# Fitting a minibinder to a helical face of a PTS IIA component

The surface this binder covers is a long, mostly helical face of the bacterial PTS system lactose/cellobiose-specific IIA component. Methionine, leucine and isoleucine side chains lie along it, mixed with polar and charged ones.

Target sequence: MTEEKVQAAMMIILHAGDARAICMEALNAVAKNDFELADEKMKLASKEITKAHKIQTDAIQDEAAGEEKSEYSLLFAHAQDTLMTIMSEINLAKQIISISKTVDSRISALEAK

Starting binder, 66 residues: NEEMRQAIQRLEAGAHALNRAAMVLIAQGKGNSPETKRLFRSAWVLFSQAFGLSMELWDIEDREEQ

Co-folded model of the target and the binder:
């Protein structure tokens, strides 16, 4: 197992985790009715998760060129699973924001009556 | 857009299933097998398609809000 491949897996986990943290900031903004900030944070989360996606894509290409120990395969499995799980959470957060905007719009319409 | 969401969900489910199958092979001592490596790569192919569709869907929905 190469240090370079271990570092790549750790960077995937780091960037995916950072994306998740920014996504939570977006939801915190929704709780304060700040939808503009929420949308801004979701764009930042998208950029961060995209970094993780690119690193994994490159790592898959590099693995095809060489043999690795099972320990490295476990690390890939963990990094890949973490990235996929966090992407699903970010997609869910996007839906939560959309639902919250719709509810807020309907409440505003009722208050104007 | 609902059709795109369903496609994303199905691709993600497939990616997770393939990743879990690879993890089972690792638990059986087959972690370095070509089968295990093919399963990880196949999971990534499916997930990458879901990822691309997710980014497109976000773009579409953001424009519809404008």
């Amino acid at each position: 197992m190469t240090e370079e491949k271990v570092q790549a897996a750790m960077m995937i986990i780091l960037h995916a985790g950072d994306a998740r943290a920014i996504c939570m900031e977006a939801l915190n903004a929704v709780a304060k009715n700040d939808f503009e900030l929420a949308d801004e944070k979701m764009k930042l989360a998208s950029k961060e998760i995209t970094k993780a996606h690119k690193i994994q894509t490159d790592a898959i290409q590099d693995e095809a060129a060489g043999e690795e120990k099972s320990e490295y395969s476990l690390l890939f499995a963990h990094a890949q699973d973490t990235l996929m799980t966090i992407m699903s959470e970010i997609n869910l957060a996007k839906q939560i924001i959309s639902i919250s905007k719709t509810v807020d719009s309907r409440i505003s319409a009722l208050e104007a009556k | 857009n609902e059709e795109m969401r369903q496609a994303i969900q199905r691709l993600e489910a497939g990616a997770h299933a393939l990743n879990r199958a690879a993890m089972v092979l690792i638990a059986q001592g087959k972690g370095n097998s070509p089968e295990t490596k093919r399963l990880f790569r196949s999971a990534w192919v499916l997930f990458s398609q879901a990822f691309g569709l997710s980014m497109e869907l976000w773009d579409i929905e953001d424009r519809e809000e404008q």

The binder lays two helices on this face. Helix 1 runs past target A77, D81 and M84, while helix 2 presents a row of aromatic side chains: F40, W44, F47, F51 and W58. All structures and outcomes here are predictions from a structural model, plausible but unconfirmed by experiment. Each mutant of the binder is compared with the reference, the best design up to that point.

## H16F

Problem: What happens when H16F puts phenylalanine in the middle of helix 1?

Solution: Predicted affinity rises, and this mutant becomes the reference. Both rings rest on target M84 and T85, but the less polar one probably suits the methionine better. Binder I26, N32 and K37 also gain contacts around target E71 and Y72, while binder E12 loses its hydrogen bond to target S88.

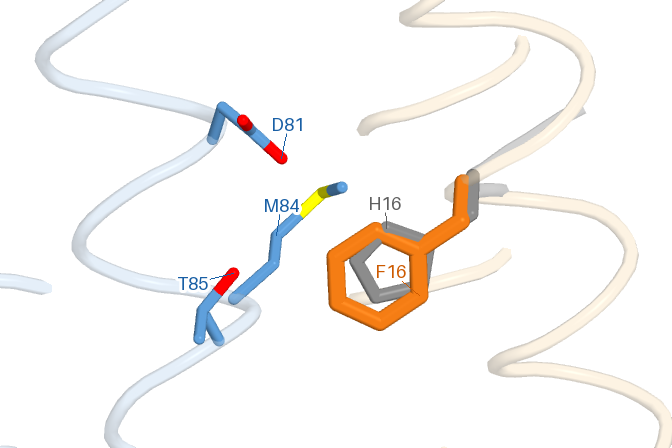
H16F beside target M84 and T85, with the old side chain gray, the new one orange and target residues blue. Throughout, dashed lines are the polar contacts of just the one model drawn; the discussion ignores those that don't recur across predictions.

## W44Y

Problem: How does the smaller ring of W44Y fare on helix 2?

Solution: It scores below the reference. Tyrosine keeps the hydrogen bond to target T57 and the packing against Q56, T57 and I60. It misses target H53, Q80 and L83, which tryptophan reaches, and that lost coverage may be the cost.

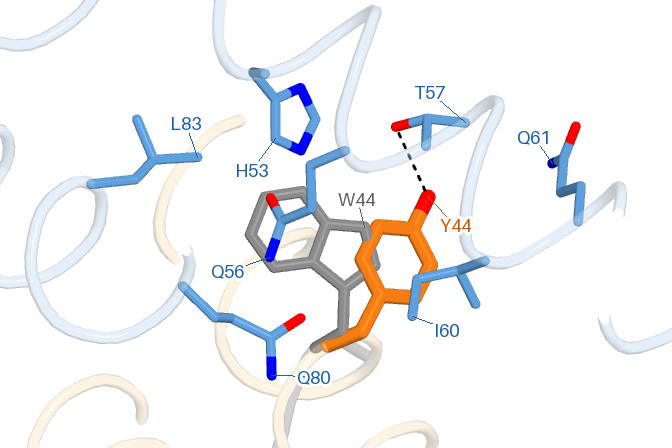
W44Y with target H53, Q56, T57, I60, Q80 and L83.

## M23K and W44Y

Problem: What if W44Y comes with M23K on helix 1?

Solution: The calculation favors the pair, and both are carried forward. Where methionine only grazes the target, lysine lies against A77 and forms a salt bridge with D81. Binder N19 gains hydrogen bonds to target D81 and the A77 backbone. Since W44Y alone is disfavored and makes the same contacts here, the gain points to M23K.

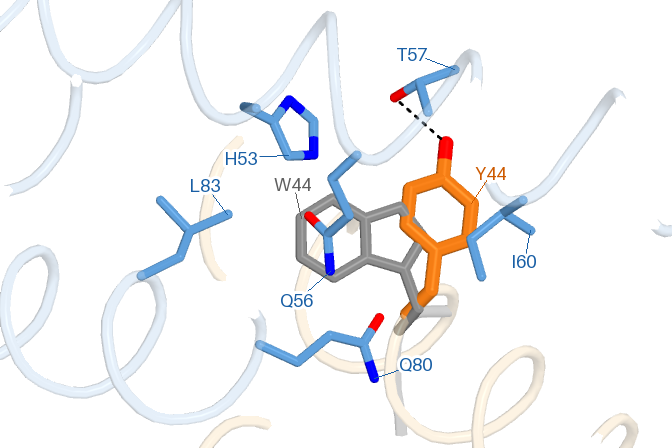
W44Y in the double mutant, with target Q56, T57 and I60.

## S54Y

Problem: S54Y enlarges a small side chain on helix 2. Which way does the prediction move?

Solution: Predicted affinity falls. Serine hydrogen-bonds to target N91, whereas tyrosine leans on target M87 and N91 without that bond. The added packing seems a poor trade.

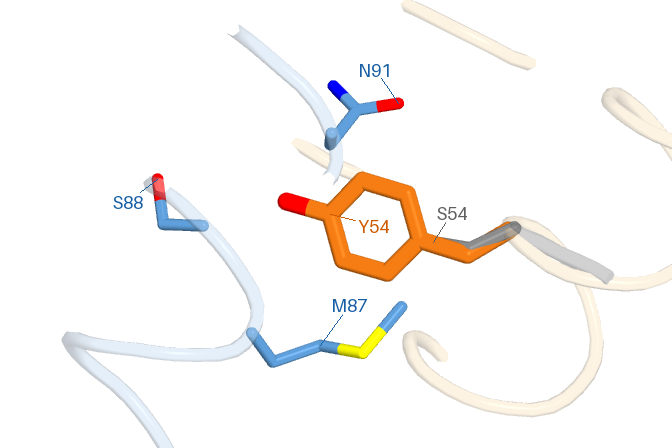
S54Y near target M87, S88 and N91.

## I26Y and F40W

Problem: What follows from combining I26Y on helix 1 with F40W on helix 2?

Solution: This mutant scores far below the reference. Binder I26 normally touches target S73 and L74, and F40 touches target F76 and A77. With both enlarged, the binder cannot be placed reliably. Crowding is plausible, but neither mutation can be singled out.

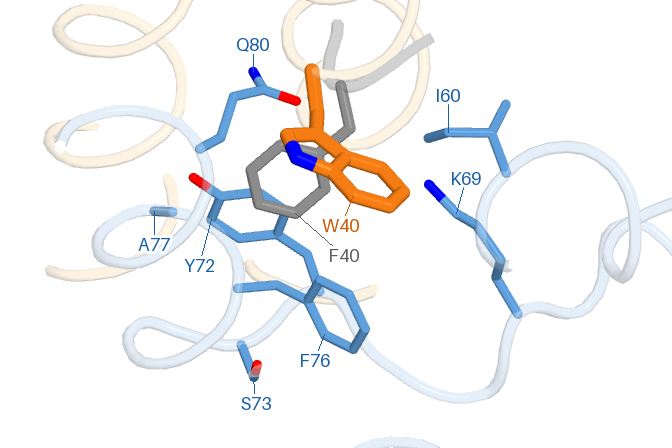
F40W with target Y72, S73, F76 and A77.

## R5Q and F16S

Problem: How does helix 1 take two shorter side chains, R5Q and F16S?

Solution: The pair is disfavored by the calculation. Arginine's packing against target Q95 dwindles with glutamine, and serine just brushes target M84 where phenylalanine covers M84 and T85. Either loss could matter.

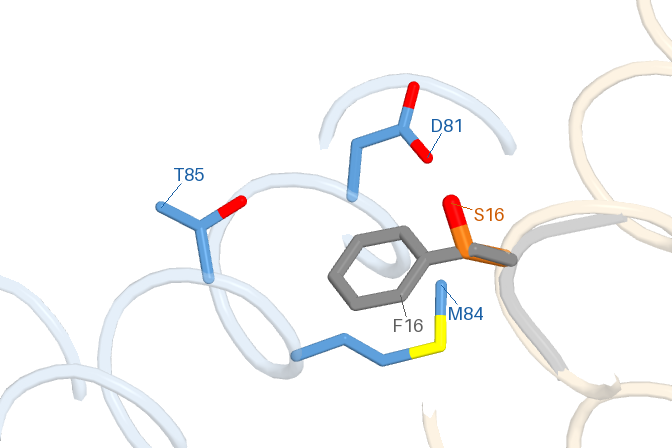
F16S beside target D81, M84 and T85.

## K23Y and F40W

Problem: What do K23Y and F40W, one on each helix, do together?

Solution: Predicted affinity falls sharply. Tyrosine contacts target L74, A77 and D81 and bonds to the A77 backbone, but cannot supply lysine's salt bridge. Tryptophan leaves target F76 and A77 for Y72, with a backbone hydrogen bond to Q80. Binder N19 also loses its bonds to target A77 and D81, so several causes are possible.

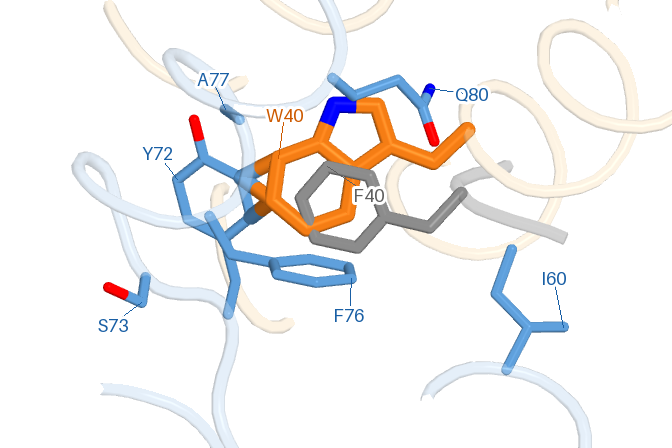
F40W among target Y72, F76, A77 and Q80.

## N19Y

Problem: N19Y exchanges an amide for a phenol on helix 1. What is the effect?

Solution: The calculation strongly disfavors it. Asparagine hydrogen-bonds to target Q80, D81 and the A77 backbone while touching M84. The mutant has no dependable bound arrangement, suggesting that a bulky ring cannot stand in for this compact polar network.

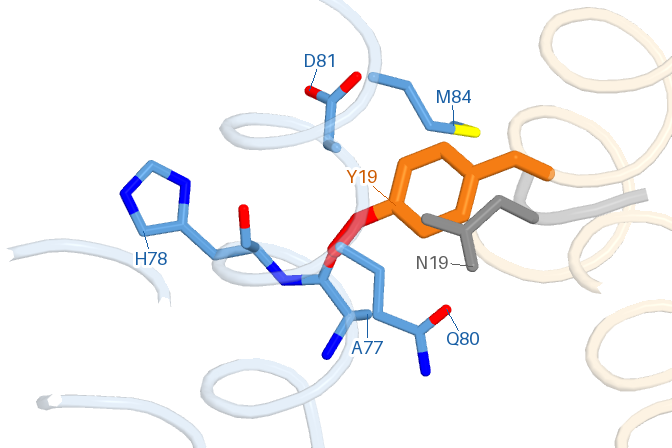
N19Y with target A77, Q80, D81 and M84.

## A15L

Problem: How does a larger hydrophobic residue, A15L, fare on helix 1?

Solution: It scores far below the reference. Alanine makes only glancing contact with target M84, and with leucine the binder's placement becomes uncertain. There may be too little room for a branched side chain.

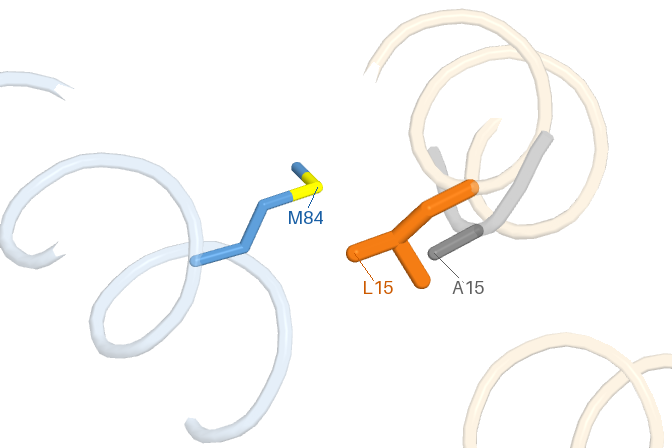
A15L beside target M84.

## F40L

Problem: What happens when F40L replaces a ring on helix 2 with an aliphatic side chain?

Solution: The mutant scores above the reference and takes its place. Leucine preserves the packing against target F76 and A77, and a backbone hydrogen bond to target Q80 returns. The smaller side chain may let the helix settle more comfortably.

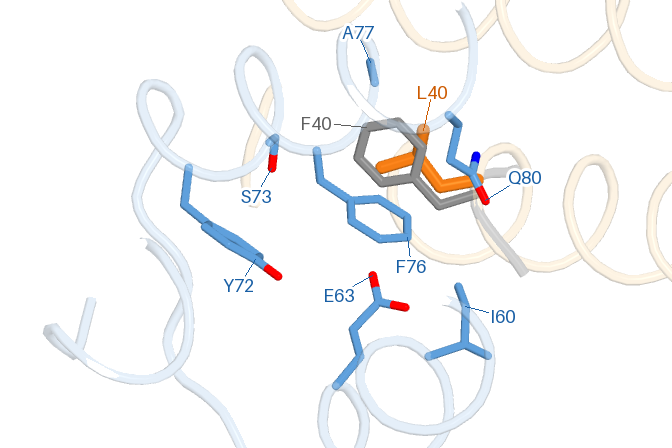
F40L with target F76, A77 and Q80.

## S54F

Problem: What does S54F, a ring without a hydroxyl, do on helix 2?

Solution: Predicted affinity falls. Phenylalanine reaches target M87, I90 and N91, but N91 loses its hydrogen bonds from both binder S54 and W58. Together with S54Y, this suggests that the site prefers a small polar partner.

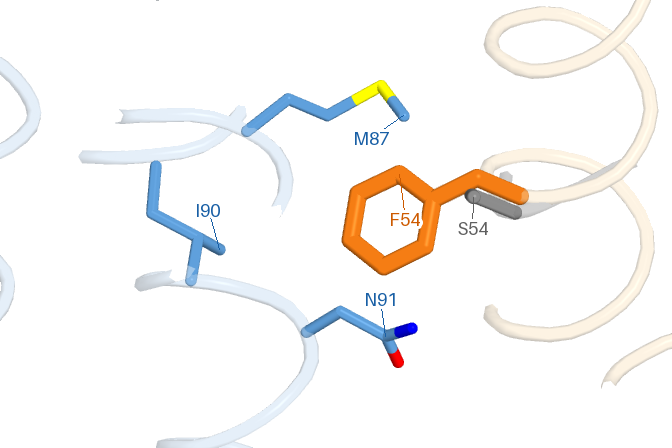
S54F near target M87, I90 and N91.

## M55R and E65T

Problem: How do M55R and E65T, which make helix 2 more positive, affect the prediction?

Solution: Together they are disfavored. Arginine trades methionine's packing against target M87 for a hydrogen bond to T50. Threonine removes a likely repulsion from target D39, but also the salt bridge to K101. Binder D62 loses its bridge to target K94 as well. The two mutations' effects cannot be separated.

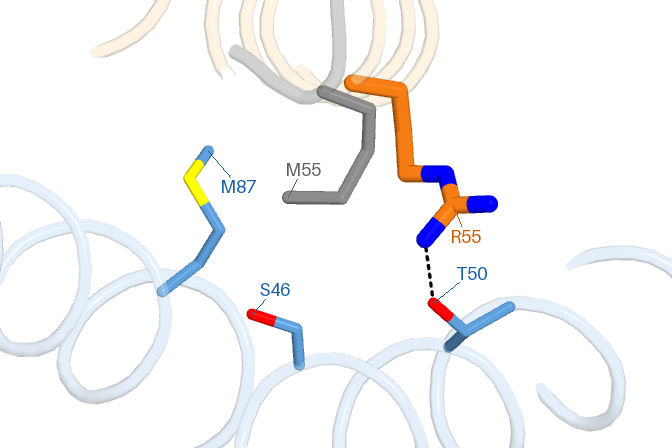
M55R with target S46, T50 and M87.

## I26Y and N32T

Problem: What if I26Y is paired with N32T in the connecting loop?

Solution: Predicted affinity falls steeply. Tyrosine meets target S73 and L74 as isoleucine does, and threonine touches target E71 where asparagine skims E68 and S70. Binder G31 loses its backbone bond to target S73, and binder L40 loses target F76. The loop region may be displaced by either mutation.

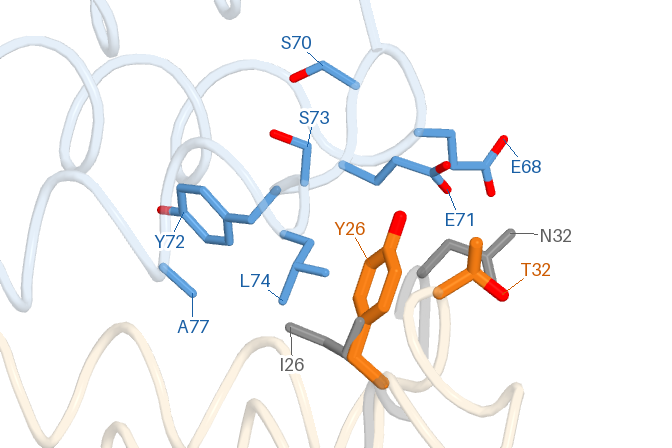
I26Y and N32T near target E68, S70, E71, S73 and L74.

## E12Y

Problem: E12Y swaps an acid for a ring on helix 1. How does it compare?

Solution: It scores below the reference. Glutamate hardly engages target S88 and N91, while tyrosine lies on M87 and bonds to N91. However, binder M55 loses target M87, and binder W58 exchanges target M42 for M87 and N91. These shifts might offset the gains.

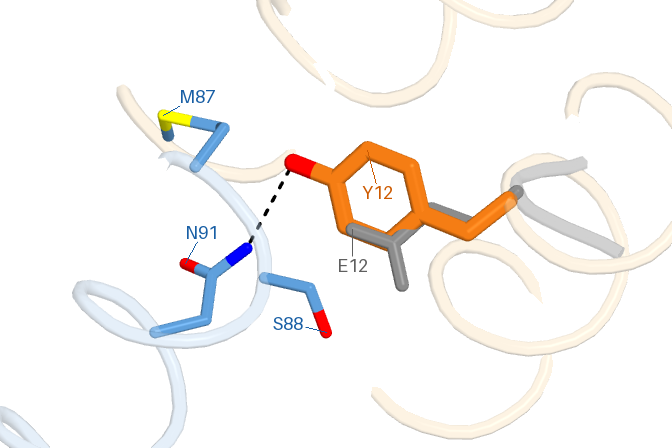
E12Y with target M87, S88 and N91.

## K23L

Problem: What comes of making this helix 1 position hydrophobic with K23L?

Solution: The calculation disfavors it. Leucine still touches target A77, but the salt bridge to D81 disappears. With no other contact changing, this is good evidence that the charge matters.

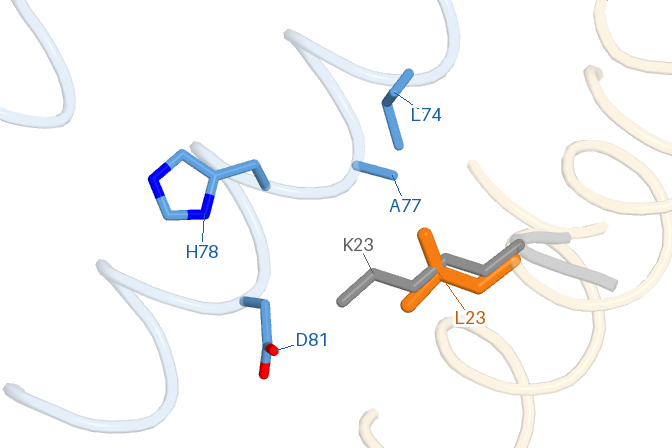
K23L beside target A77 and D81.

## F51Y

Problem: What difference does one hydroxyl, from F51Y, make on helix 2?

Solution: Predicted affinity falls. The ring stays against target I49, T50, H53 and M87 and adds a hydrogen bond to T50, while binder M55 loses target M87. The contacts offer no clear explanation, though partly burying a hydroxyl can cost more than its bond repays.

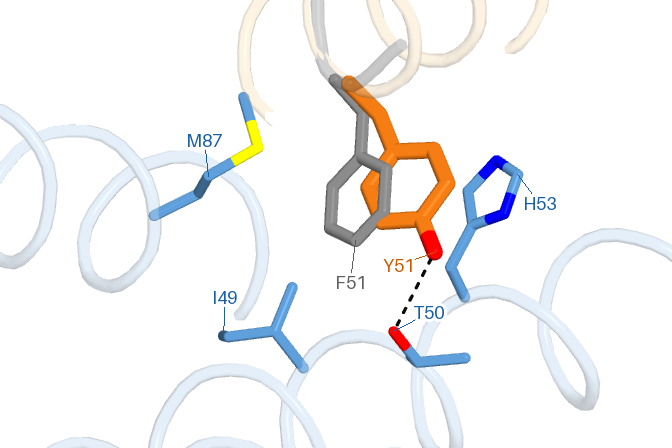
F51Y among target I49, T50, H53 and M87.

## F16H and K23F

Problem: How does helix 1 fare with F16H, restoring histidine, plus K23F?

Solution: The mutant scores far below the reference. Histidine retains target M84 and T85, and the new phenylalanine covers target L74, A77 and D81 without a salt bridge. The earlier H16F and K23L results suggest that both mutations contribute.

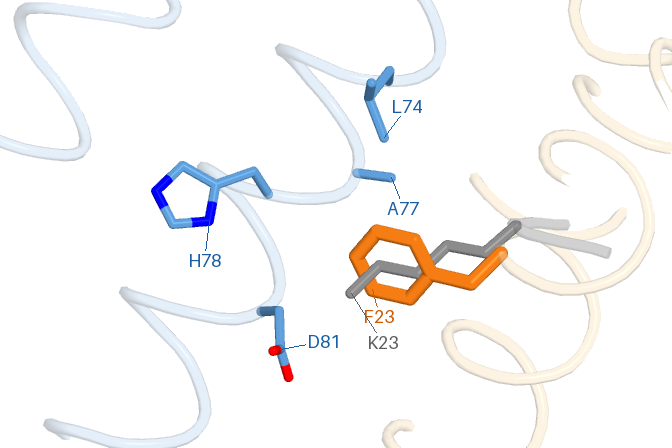
K23F with target L74, A77 and D81.

## A15M

Problem: What does the long, flexible side chain of A15M do on helix 1?

Solution: It is disfavored by the calculation. Methionine makes fuller contact with target M84 than alanine does, and binder Y44 gains target H53, so the contacts do not explain the result. Flexibility may make it less disruptive than leucine in a tight space.

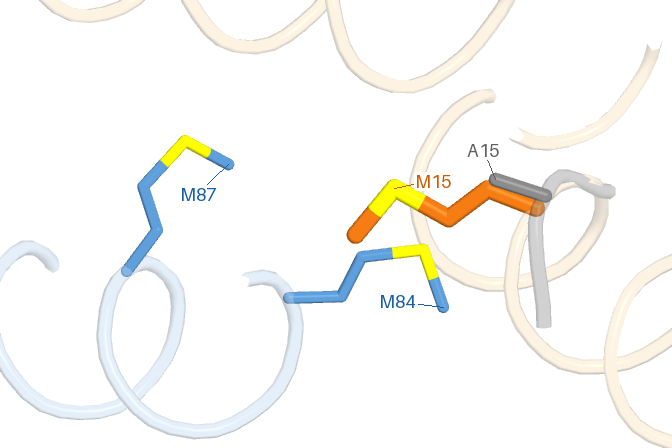
A15M near target M84 and M87.

## T36L

Problem: What happens with T36L, near the start of helix 2?

Solution: Predicted affinity falls a long way. Leucine rests against target S73, which threonine scarcely reaches, and binder W58 trades packing against target M42 for N91. These modest changes do not account for so large a drop.

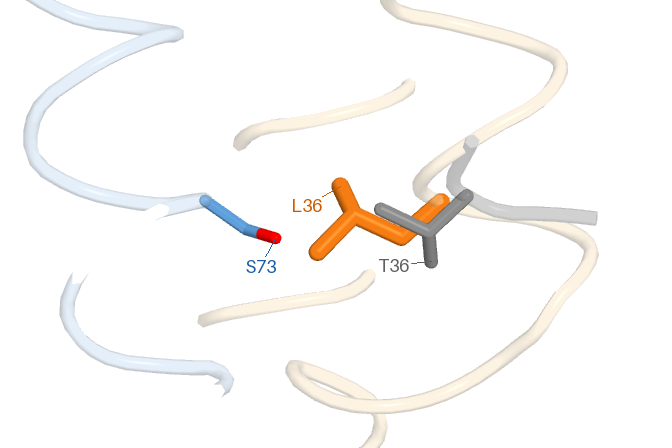
T36L beside target S73.

## The resulting design

The best design carries H16F, M23K, F40L and W44Y, and it scores far above the start, with a confidently predicted interface.

Final sequence: NEEMRQAIQRLEAGAFALNRAAKVLIAQGKGNSPETKRLLRSAYVLFSQAFGLSMELWDIEDREEQ

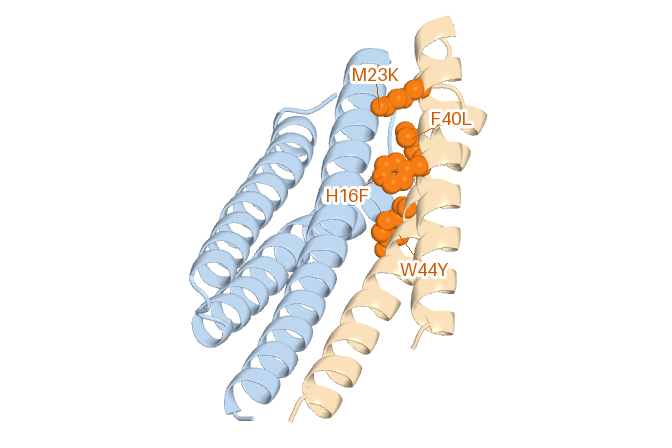
The whole complex, with the target pale blue, the binder pale orange and the side chains that differ from the start as orange spheres.

## What this target wants

On binder helix 1, the predictions favor a nonpolar ring at 16 over target M84 and T85, a compact amide at 19 bonding to target Q80 and the A77 backbone, and a positive charge at 23 facing target D81.

On helix 2, they favor leucine at 40 against target F76 and A77, phenylalanine at 51 beside target I49 and M87, and serine at 54 for target N91. Binder position 44 covers target Q56, T57 and I60; tyrosine is carried there, although tryptophan scores higher in the only direct comparison. Binder F47, M55 and W58 extend the packing, and D62 and E65 pair with target K94 and K101, though none of these five is tested alone.

The predictions argue against adding bulk at binder positions 12, 15, 19, 36 and 54, and against giving up the salt bridge at 23. Tyrosine at 26 and tryptophan at 40 also merit caution, though they appear only in double mutants. On this face, the calculation tends to favor side chains that preserve existing polar partnerships over larger ones that simply touch more of the target.